Researcher: The surface this nanobody covers is a patch of strands edged by loops and short helices, mixing hydrophobic side chains with polar and acidic ones. It belongs to PTS sugar transporter subunit IIA from Bacillota.

Target: MFNIKRKNKNEETIYSPAIGKVIPISEVNDAMFADKLLGDGVGIILEDDLLCSPCDGIISMIAVTKHAIGITSTIGAEIIIHVGLDTVNLNGKGFEVLVKENQKVKVGDPILKVDRVFMESKNIDLTTPMIVTNCLSFNVSIVQDKKKITYKDELLTILK

Starting nanobody: QVQLQESGGGLEQAGDSLRLSCAASGLTSSIYPIGWFRQAPGKEREFVAYISLGTGSTYYTNSVKGRFTISRDNAKNTVYLQMNSLKPEDTAVYYCARHSGVAYFGNEAVVDYWGQGTQVTVSS

The predicted pose of the binder on its target:
């Protein structure tokens, strides 16, 4: 059950897509994410196999190797959830996409399953960045007073 | 439906400059990096440069830093690669590529659309 806190067209809450632990994006062990080259956000250490939509919106991209999903939020924020680091090299193995491009989604809708046992057997770093790629069009505020997160927890506030 | 078309290749002397263009059509509302790869004769295709369409951030492989500049013109949906101080080792077919919005830009597996390529030849 997610709370709708505001009617403001210029503000949106982005929830955790996963059960796990949040870390600052600067601590992600990949310079592309850590230096915000692709956008601003957080890293998530996954503790469950299921990822859910962090916002209401439309599925705008599914990576050809299935390791990443993009969602365009209702106010136009472009959000990428990138499962693990160097997971492109798996060529889709260990991922089950639960949505289709252009599908409407709501906060909490299942979007991707990750076989974490398979990933662990391959020594894959499952740190999962969630970033807003068009962060220059918004003020992105990080909600970080909580280490342990679930699908109901707020991670970002986006202000146009 | 996304199409990428390179232009601007040619024969140059070492030390000269050349500008490549990548015209993009059919882009969706998603904003992902567009970049350049190159393939020299007998070698694997390698990453050269990219630019994020959302943040405008740029990244370059070490051998071209300080000599090549990637830029974009959003009104024309065109990405440019300005290649200064050309060296014979820059000789290659240059490909424009759209990444599927992920890290590890040096890995072709993240590329979901390629251009046809344009030849750049640098003689000493």
């Amino acid at each position: 059950m997610f709370n709708i806190k505001r009617k403001n067209k210029n503000e949106e809450t982005i929830y955790s897509p996963a059960i796990g632990k949040v870390i600052p994006i600067s601590e992600v062990n990949d310079a592309m994410f850590a230096d915000k080259l692709l956008g601003d956000g957080v890293g998530i250490i996954l503790e469950d196999d299921l990822l859910c939509s962090p916002c209401d919106g439309i599925i705008s991209m599914i990576a050809v190797t299935k390791h990443a999903i993009g969602i365009t939020s209702t106010i136009g924020a472009e959000i990428i959830i990138h499962v693990g680091l160097d997971t492109v090299n798996l060529n889709g193995k260990g991922f089950e996409v639960l949505v289709k491009e252009n599908q409407k989604v709501k906060v909490g809708d299942p979007i991707l399953k990750v076989d974490r046992v398979f990933m662990e057997s391959k020594n894959i770093d499952l740190t999962t960045p969630m970033i807003v790629t068009n962060c220059l069009s918004f003020n992105v505020s990080i909600v970080q007073d909580k280490k342990k997160i679930t699908y109901k927890d707020e991670l970002l506030t986006i202000l146009k | 439906q996304v199409q990428l078309q390179e232009s601007g290749g040619g024969l140059e002397q070492a030390g000269d400059s050349l500008r490549l263009s990548c015209a993009a059509s059919g882009l969706t509302s998603s904003i992902y990096p567009i970049g350049w790869f190159r393939q020299a004769p007998g070698k694997e295709r390698e990453f050269v440069a990219y630019i994020s369409l959302g943040t405008g951030s740029t990244y370059y492989t070490n051998s071209v830093k300080g000599r090549f500049t990637i830029s974009r013109d959003n009104a024309k949906n065109t990405v440019y690669l300005q290649m200064n101080s050309l060296k014979p080792e820059d000789t290659a077919v240059y490909y424009c590529a759209r990444h599927s919005g992920v890290a590890y830009f040096g890995n072709e597996a993240v590329v979901d659309y390629w251009g046809q390529g344009t030849q750049v030849t640098v003689s000493s």

How do they meet?

Modeller: All structures and binding outcomes here are computed predictions rather than measurements. In the binder's CDR1 loop, Y32 rests on target M61. In CDR2, T55 hydrogen-bonds to the backbone of target L37, and S57 lies against that leucine. In CDR3, S100, A103, Y104, F105 and V110 meet target A63, F33, D86, M32 and V88, respectively. Each round builds on the parent, the best design so far.

Researcher: What happens in round 1, with G54S in CDR2 and V102Q in CDR3?

Modeller: The modelled interface deteriorates sharply. G54 grazes target T133, N134 and L136, and V102 grazes target L38, but the variant has no reliable pose. Losing glycine's flexibility or putting an amide beside leucine could each be responsible.

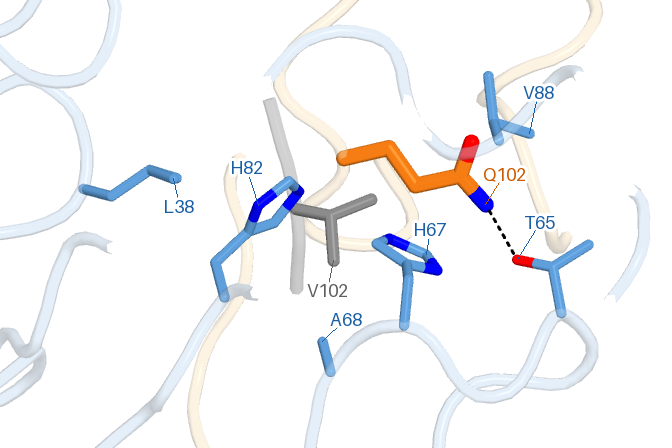
V102Q near target L38, H67 and H82, with the old side chain gray, the new one orange and target residues blue. The close-ups each come from a single predicted structure, whose polar contacts are dashed; the discussion ignores those that don't recur across predictions.

Researcher: Round 2 pairs S30G in CDR1 with N107R in CDR3.

Modeller: The modelled interface deteriorates. S30 lightly touches target E78, as N107 does target V88 and N89. The variant cannot be placed confidently, and those faint contacts do not explain why.

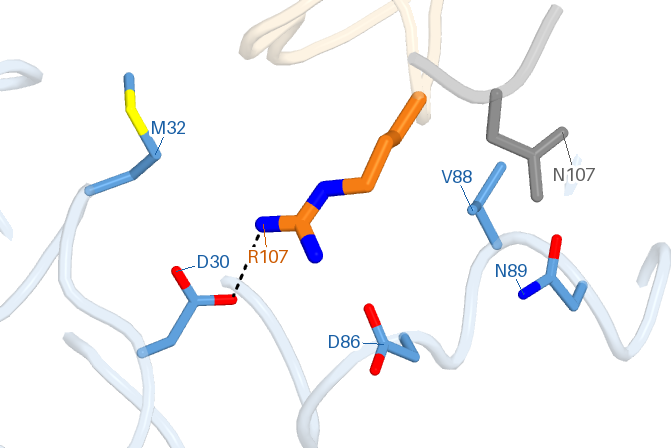
N107R with target D86, V88 and N89.

Researcher: And S100F alone, in round 3?

Modeller: It makes the modelled interface deteriorate badly. The small serine sits against target A63, and with phenylalanine no dependable pose emerges. The ring probably needs more room than this spot offers.

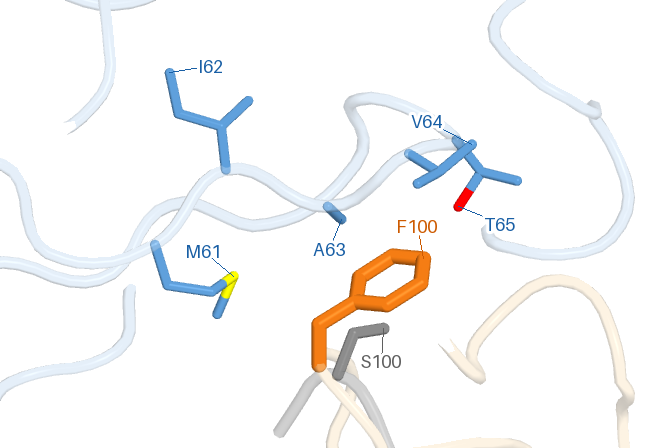
S100F with target M61, A63 and V64.

Researcher: Round 4 combines T55N with R98W and A103F in CDR3.

Modeller: The modelled interface deteriorates greatly. In the parent, T55 bonds to target L37, A103 lies on target F33, and R98 has no steady partner. The variant's placement is uncertain. The added aromatic bulk may distort CDR3, but no substitution can be blamed individually.

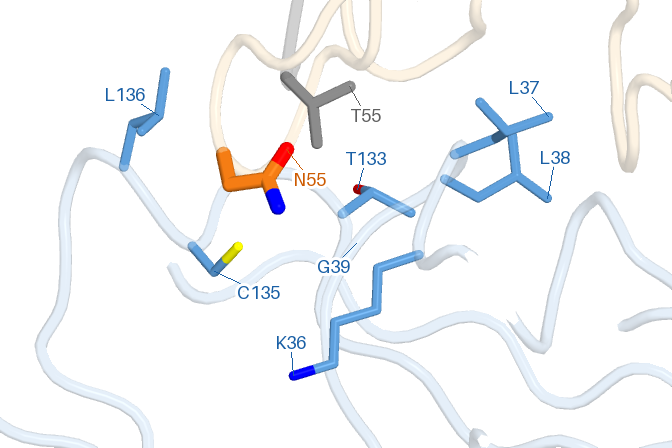
T55N with target K36, L37 and L38.

Researcher: How about Y32I with CDR3's V111L in round 5?

Modeller: There is a large deterioration in the modelled interface. Y32 covers target M61 and V111 brushes target V64, while their replacements cannot be located reliably. Aromatic rings pack well against methionine, so losing the ring is a plausible cause.

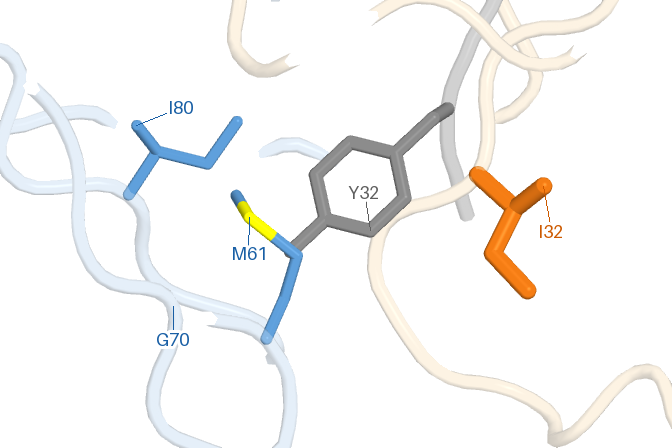
Y32I with target M61, G70 and I80.

Researcher: Round 6 makes one CDR1 substitution, S29D.

Modeller: The modelled interface deteriorates severely. S29 just reaches target E78. The variant lacks a trustworthy pose, but aspartate would bring a negative charge near that glutamate, suggesting repulsion.

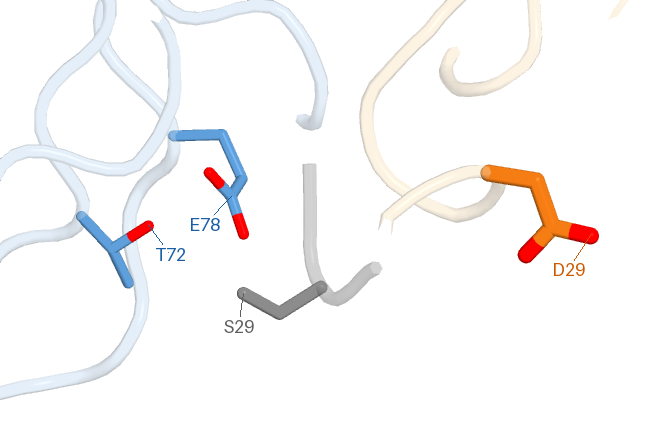
S29D laid onto the parent's pose, with target T72 and E78.

Researcher: What do T55I and F105A do in round 7?

Modeller: Together they make the modelled interface deteriorate, leaving the pose unresolved. Isoleucine has no hydroxyl to offer the backbone of target L37, and alanine lacks the ring that rests on target M32. Either loss could matter.

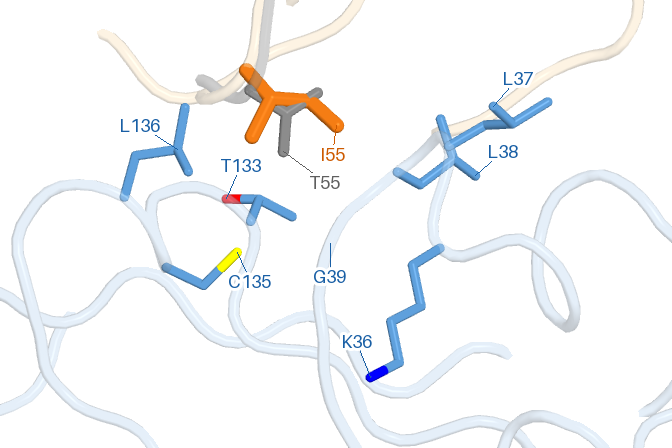
T55I with target L37, L38 and G39.

Researcher: Round 8 brings S29Y, Y32V and N107S.

Modeller: Here the modelled interface deteriorates, and the new contacts are uncertain. S29 and N107 only skim the target, whereas Y32 lies against target M61. Removing its ring may hurt, as in round 5, though neither round isolates it.

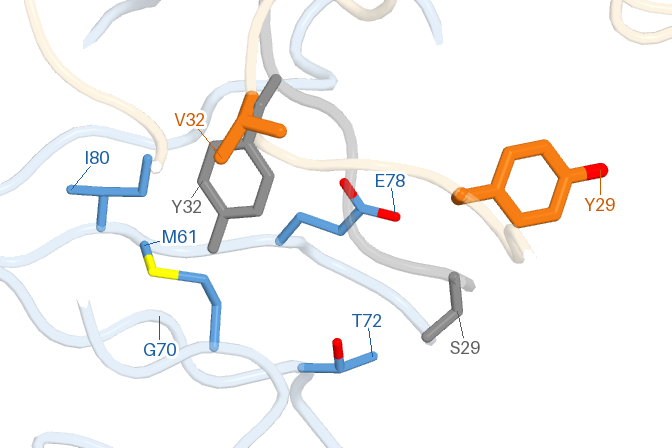
Y32V and S29Y with target M61, E78 and I80.

Researcher: And round 9, with P33A in CDR1 and Y59T in CDR2?

Modeller: The modelled interface is essentially unchanged, so the parent stays. Neither position contacts the target steadily, before or after. Elsewhere, I31 gains target G70, T55 gains target L38, and the G101 backbone bonds to target H67, while F105 leaves target M32. These shifts may offset each other.

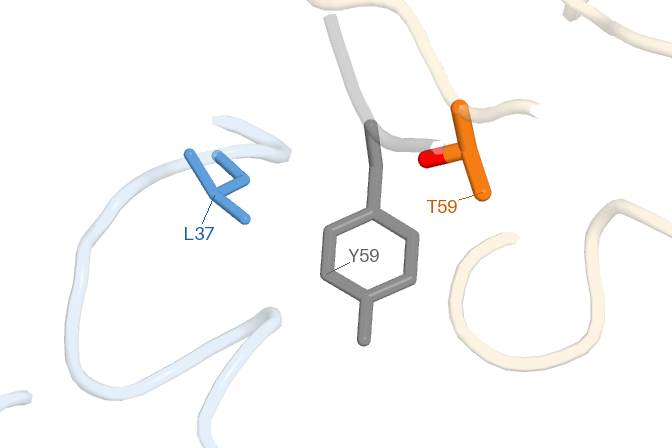
Y59T with target L37.

Researcher: Round 10 has I31L in CDR1, plus A103G.

Modeller: The modelled interface holds level, and neither is kept. I31 only grazes target T133, whereas L31 spreads over target S60, M61, G70, E78, I80 and T133, and S30 gains a hydrogen bond to target E78. But G103 gives up alanine's packing on target F33 and merely brushes target L38, possibly cancelling the gain.

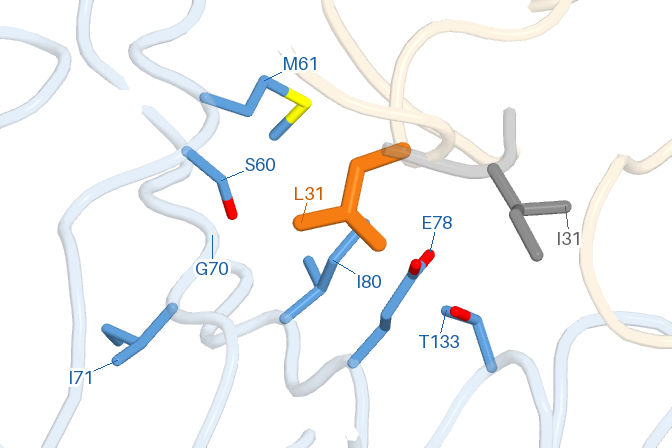
I31L with target M61, G70, E78 and I80.

Researcher: What about S30Y with CDR3's D112E in round 11?

Modeller: With this pair, the modelled interface deteriorates. S30 has marginal contact with target E78, and D112 with target V64. Both replacements are larger, but without a credible pose the cause remains open.

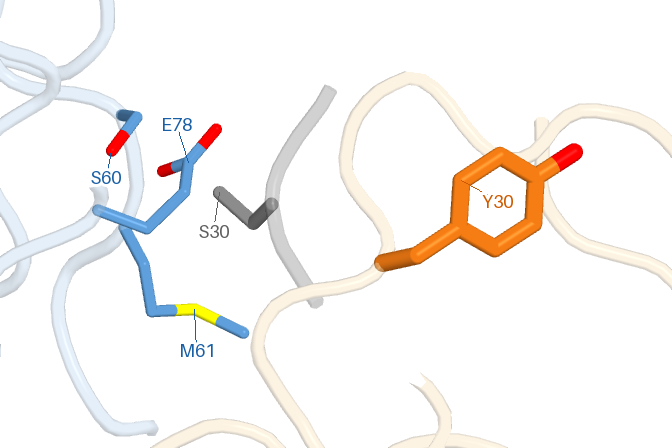
S30Y laid onto the parent's pose, with target S60, M61 and E78.

Researcher: Round 12 is S57Y alone.

Modeller: The modelled interface improves, and this becomes the parent. Serine reaches only target L37, while tyrosine keeps that contact and extends to target M32. Its broad ring probably helps by covering both hydrophobic side chains.

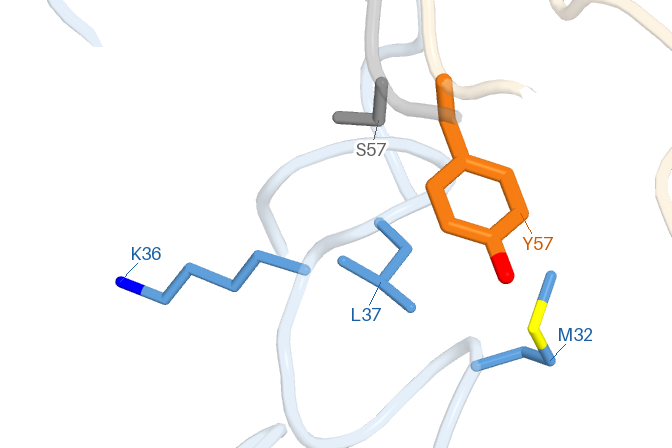
S57Y with target M32, K36 and L37.

Researcher: How does Y32E fare in round 13?

Modeller: The modelled interface deteriorates. In this parent, Y32 lies on target M61 and hydrogen-bonds to target E101 and the backbone of target S60. Glutamate loses these contacts and puts a like charge near target E101. Lost packing and repulsion probably both contribute.

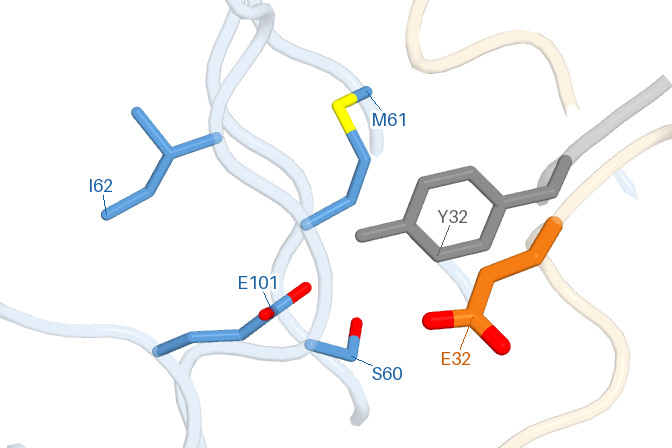
Y32E with target S60, M61 and E101.

Researcher: Round 14 changes CDR3 with V102F and Y104N.

Modeller: The modelled interface comes out about the same, so the parent stands. F102 keeps valine's contacts with target L38 and I80 and adds target I131 and T133. Y104 packs against target H67, H82, D86 and V88 and bonds to that aspartate's backbone, while N104 only bonds to target H67 and touches target V88. One ring's gain may balance the other's loss.

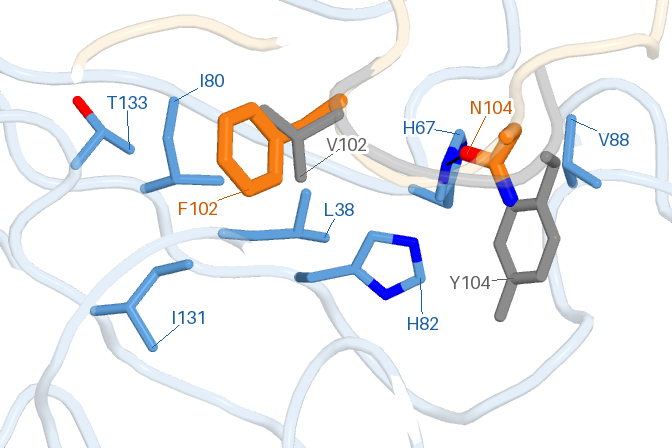
Y104N and V102F with target L38, H67, I80 and V88.

Researcher: And I31F with F105Y in round 15?

Modeller: This pair improves the modelled interface, and both enter the parent. I31 touches target M61 and E78, and F31 adds target S60, G70, I71, I79 and I80. A flat ring seems to suit these strands, where glycine leaves room. Y105 keeps phenylalanine's contact with target M32. Meanwhile, S30 bonds to target T133 and packs against it and target N134, while Y32 loses its bond to target E101. F31 looks the likelier contributor, but is not tested alone.

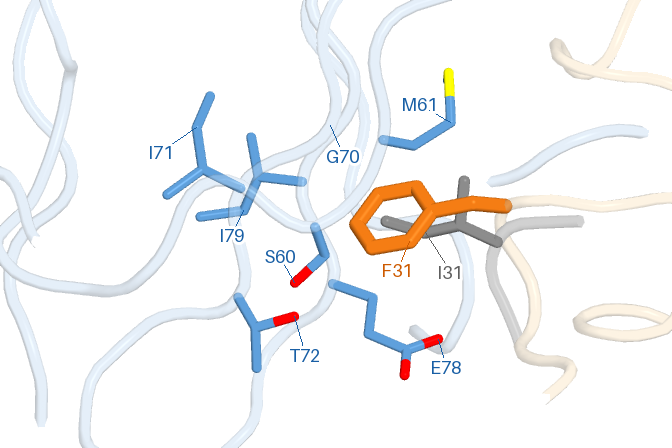
I31F with target S60, M61, G70 and E78.

Researcher: Round 16 combines V102F with A109L, also in CDR3.

Modeller: The modelled interface deteriorates steeply, and the binder shifts. A109 skims target V64, T65, V88 and N91, but L109 finds no steady contact. At 102, the ring keeps target L38 and I80 and trades target F33 for target H82, I131 and T133, while the backbone bonds to target H67. Y104 gains target L38, but F31 loses target S60 and I71, and Y32 loses its bond to target S60. The shift appears to loosen CDR1.

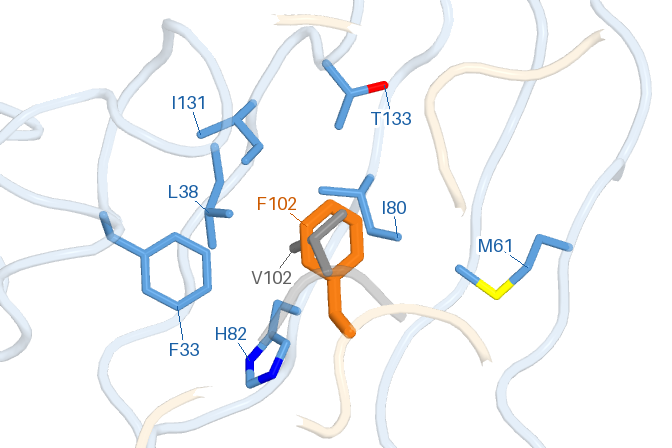
V102F with target F33, L38, I80 and H82.

Researcher: What does A109L do by itself, in round 17?

Modeller: The modelled interface again deteriorates sharply. Leucine loses alanine's light contacts and the pose moves. Y104 gains target L38, but V102 leaves it, S30 comes off target N134, and A103 off target F33. Leucine seems not to fit this parent's loop, which could also account for round 16.

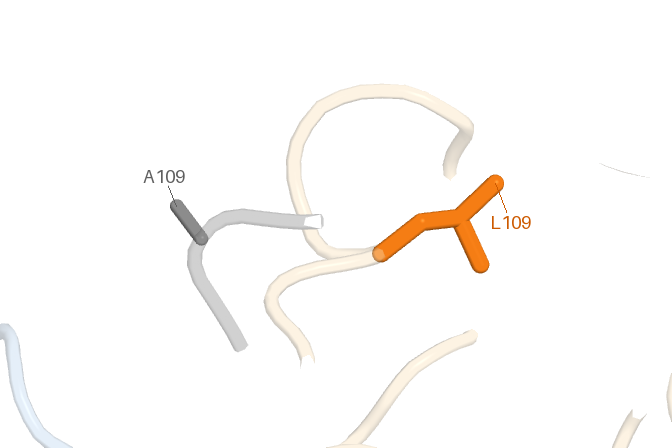
A109L with the parent laid onto the new pose and no target residue close enough to draw.

Researcher: Round 18 combines S100N, A109L and V110D.

Modeller: The modelled interface improves, and all three are kept. S100 touches target A63 and bonds to the backbone of target V64. N100 packs against target M61, A63 and V64 and bonds to the backbones of the latter two. V110 rests on target V88, whereas D110 only grazes target V64 and V88, and L109 now covers target V88. Elsewhere, Y104 and Y105 bond to target D30 and V102 gains target H82, while A103 loses target F33 and Y104 loses target H67 and H82. Since A109L alone is harmful, its effect appears to depend on its companions, perhaps because replacing V110 frees room for it.

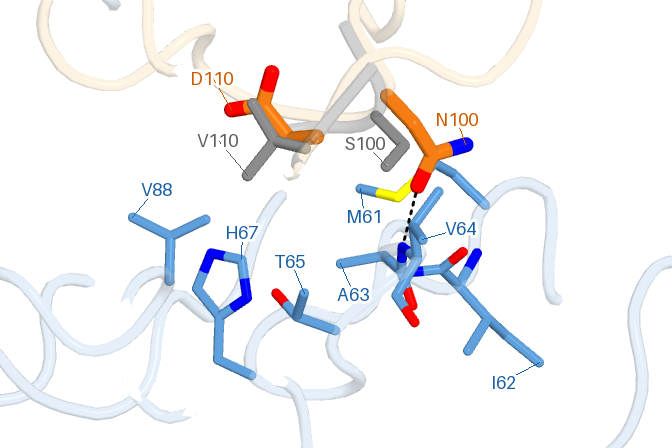
S100N and V110D with target M61, A63, V64 and V88.

Researcher: Which design is best overall?

Modeller: The round 18 design, carrying I31F, S57Y, S100N, F105Y, A109L and V110D. Its modelled interface improves greatly on the start and is predicted with confidence.

Final nanobody: QVQLQESGGGLEQAGDSLRLSCAASGLTSSFYPIGWFRQAPGKEREFVAYISLGTGYTYYTNSVKGRFTISRDNAKNTVYLQMNSLKPEDTAVYYCARHNGVAYYGNELDVDYWGQGTQVTVSS

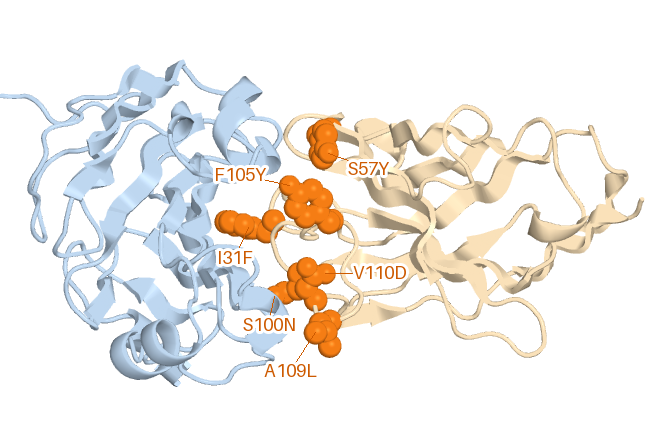
The final complex, with the target pale blue, the binder pale orange and side chains that differ from the start as orange spheres.

Researcher: So what does this target want from a binder?

Modeller: The predictions favor aromatic packing supported by hydrogen bonds. In CDR1, that means a small polar S30 bonding to target E78, T133 and N134, a flat F31 over the strands, and Y32 on target M61. In CDR2, they favor T55's hydroxyl and Y57's ring at target L37.

In CDR3, they favor a compact amide at 100 for the backbone of target A63 and V64, and a hydrophobic residue at 102 against target L38 and I80. Tyrosines at 104 and 105 bond to target D30 while covering target F33 and M32, respectively. N107 bonds to target N89 and joins L109 on target V88.

They disfavor acids at 29 and 32, near target glutamates, and a bulky ring at 100. Every variant lacking the ring at 32 fares worse, and leucine at 109 is favored only alongside N100 and D110.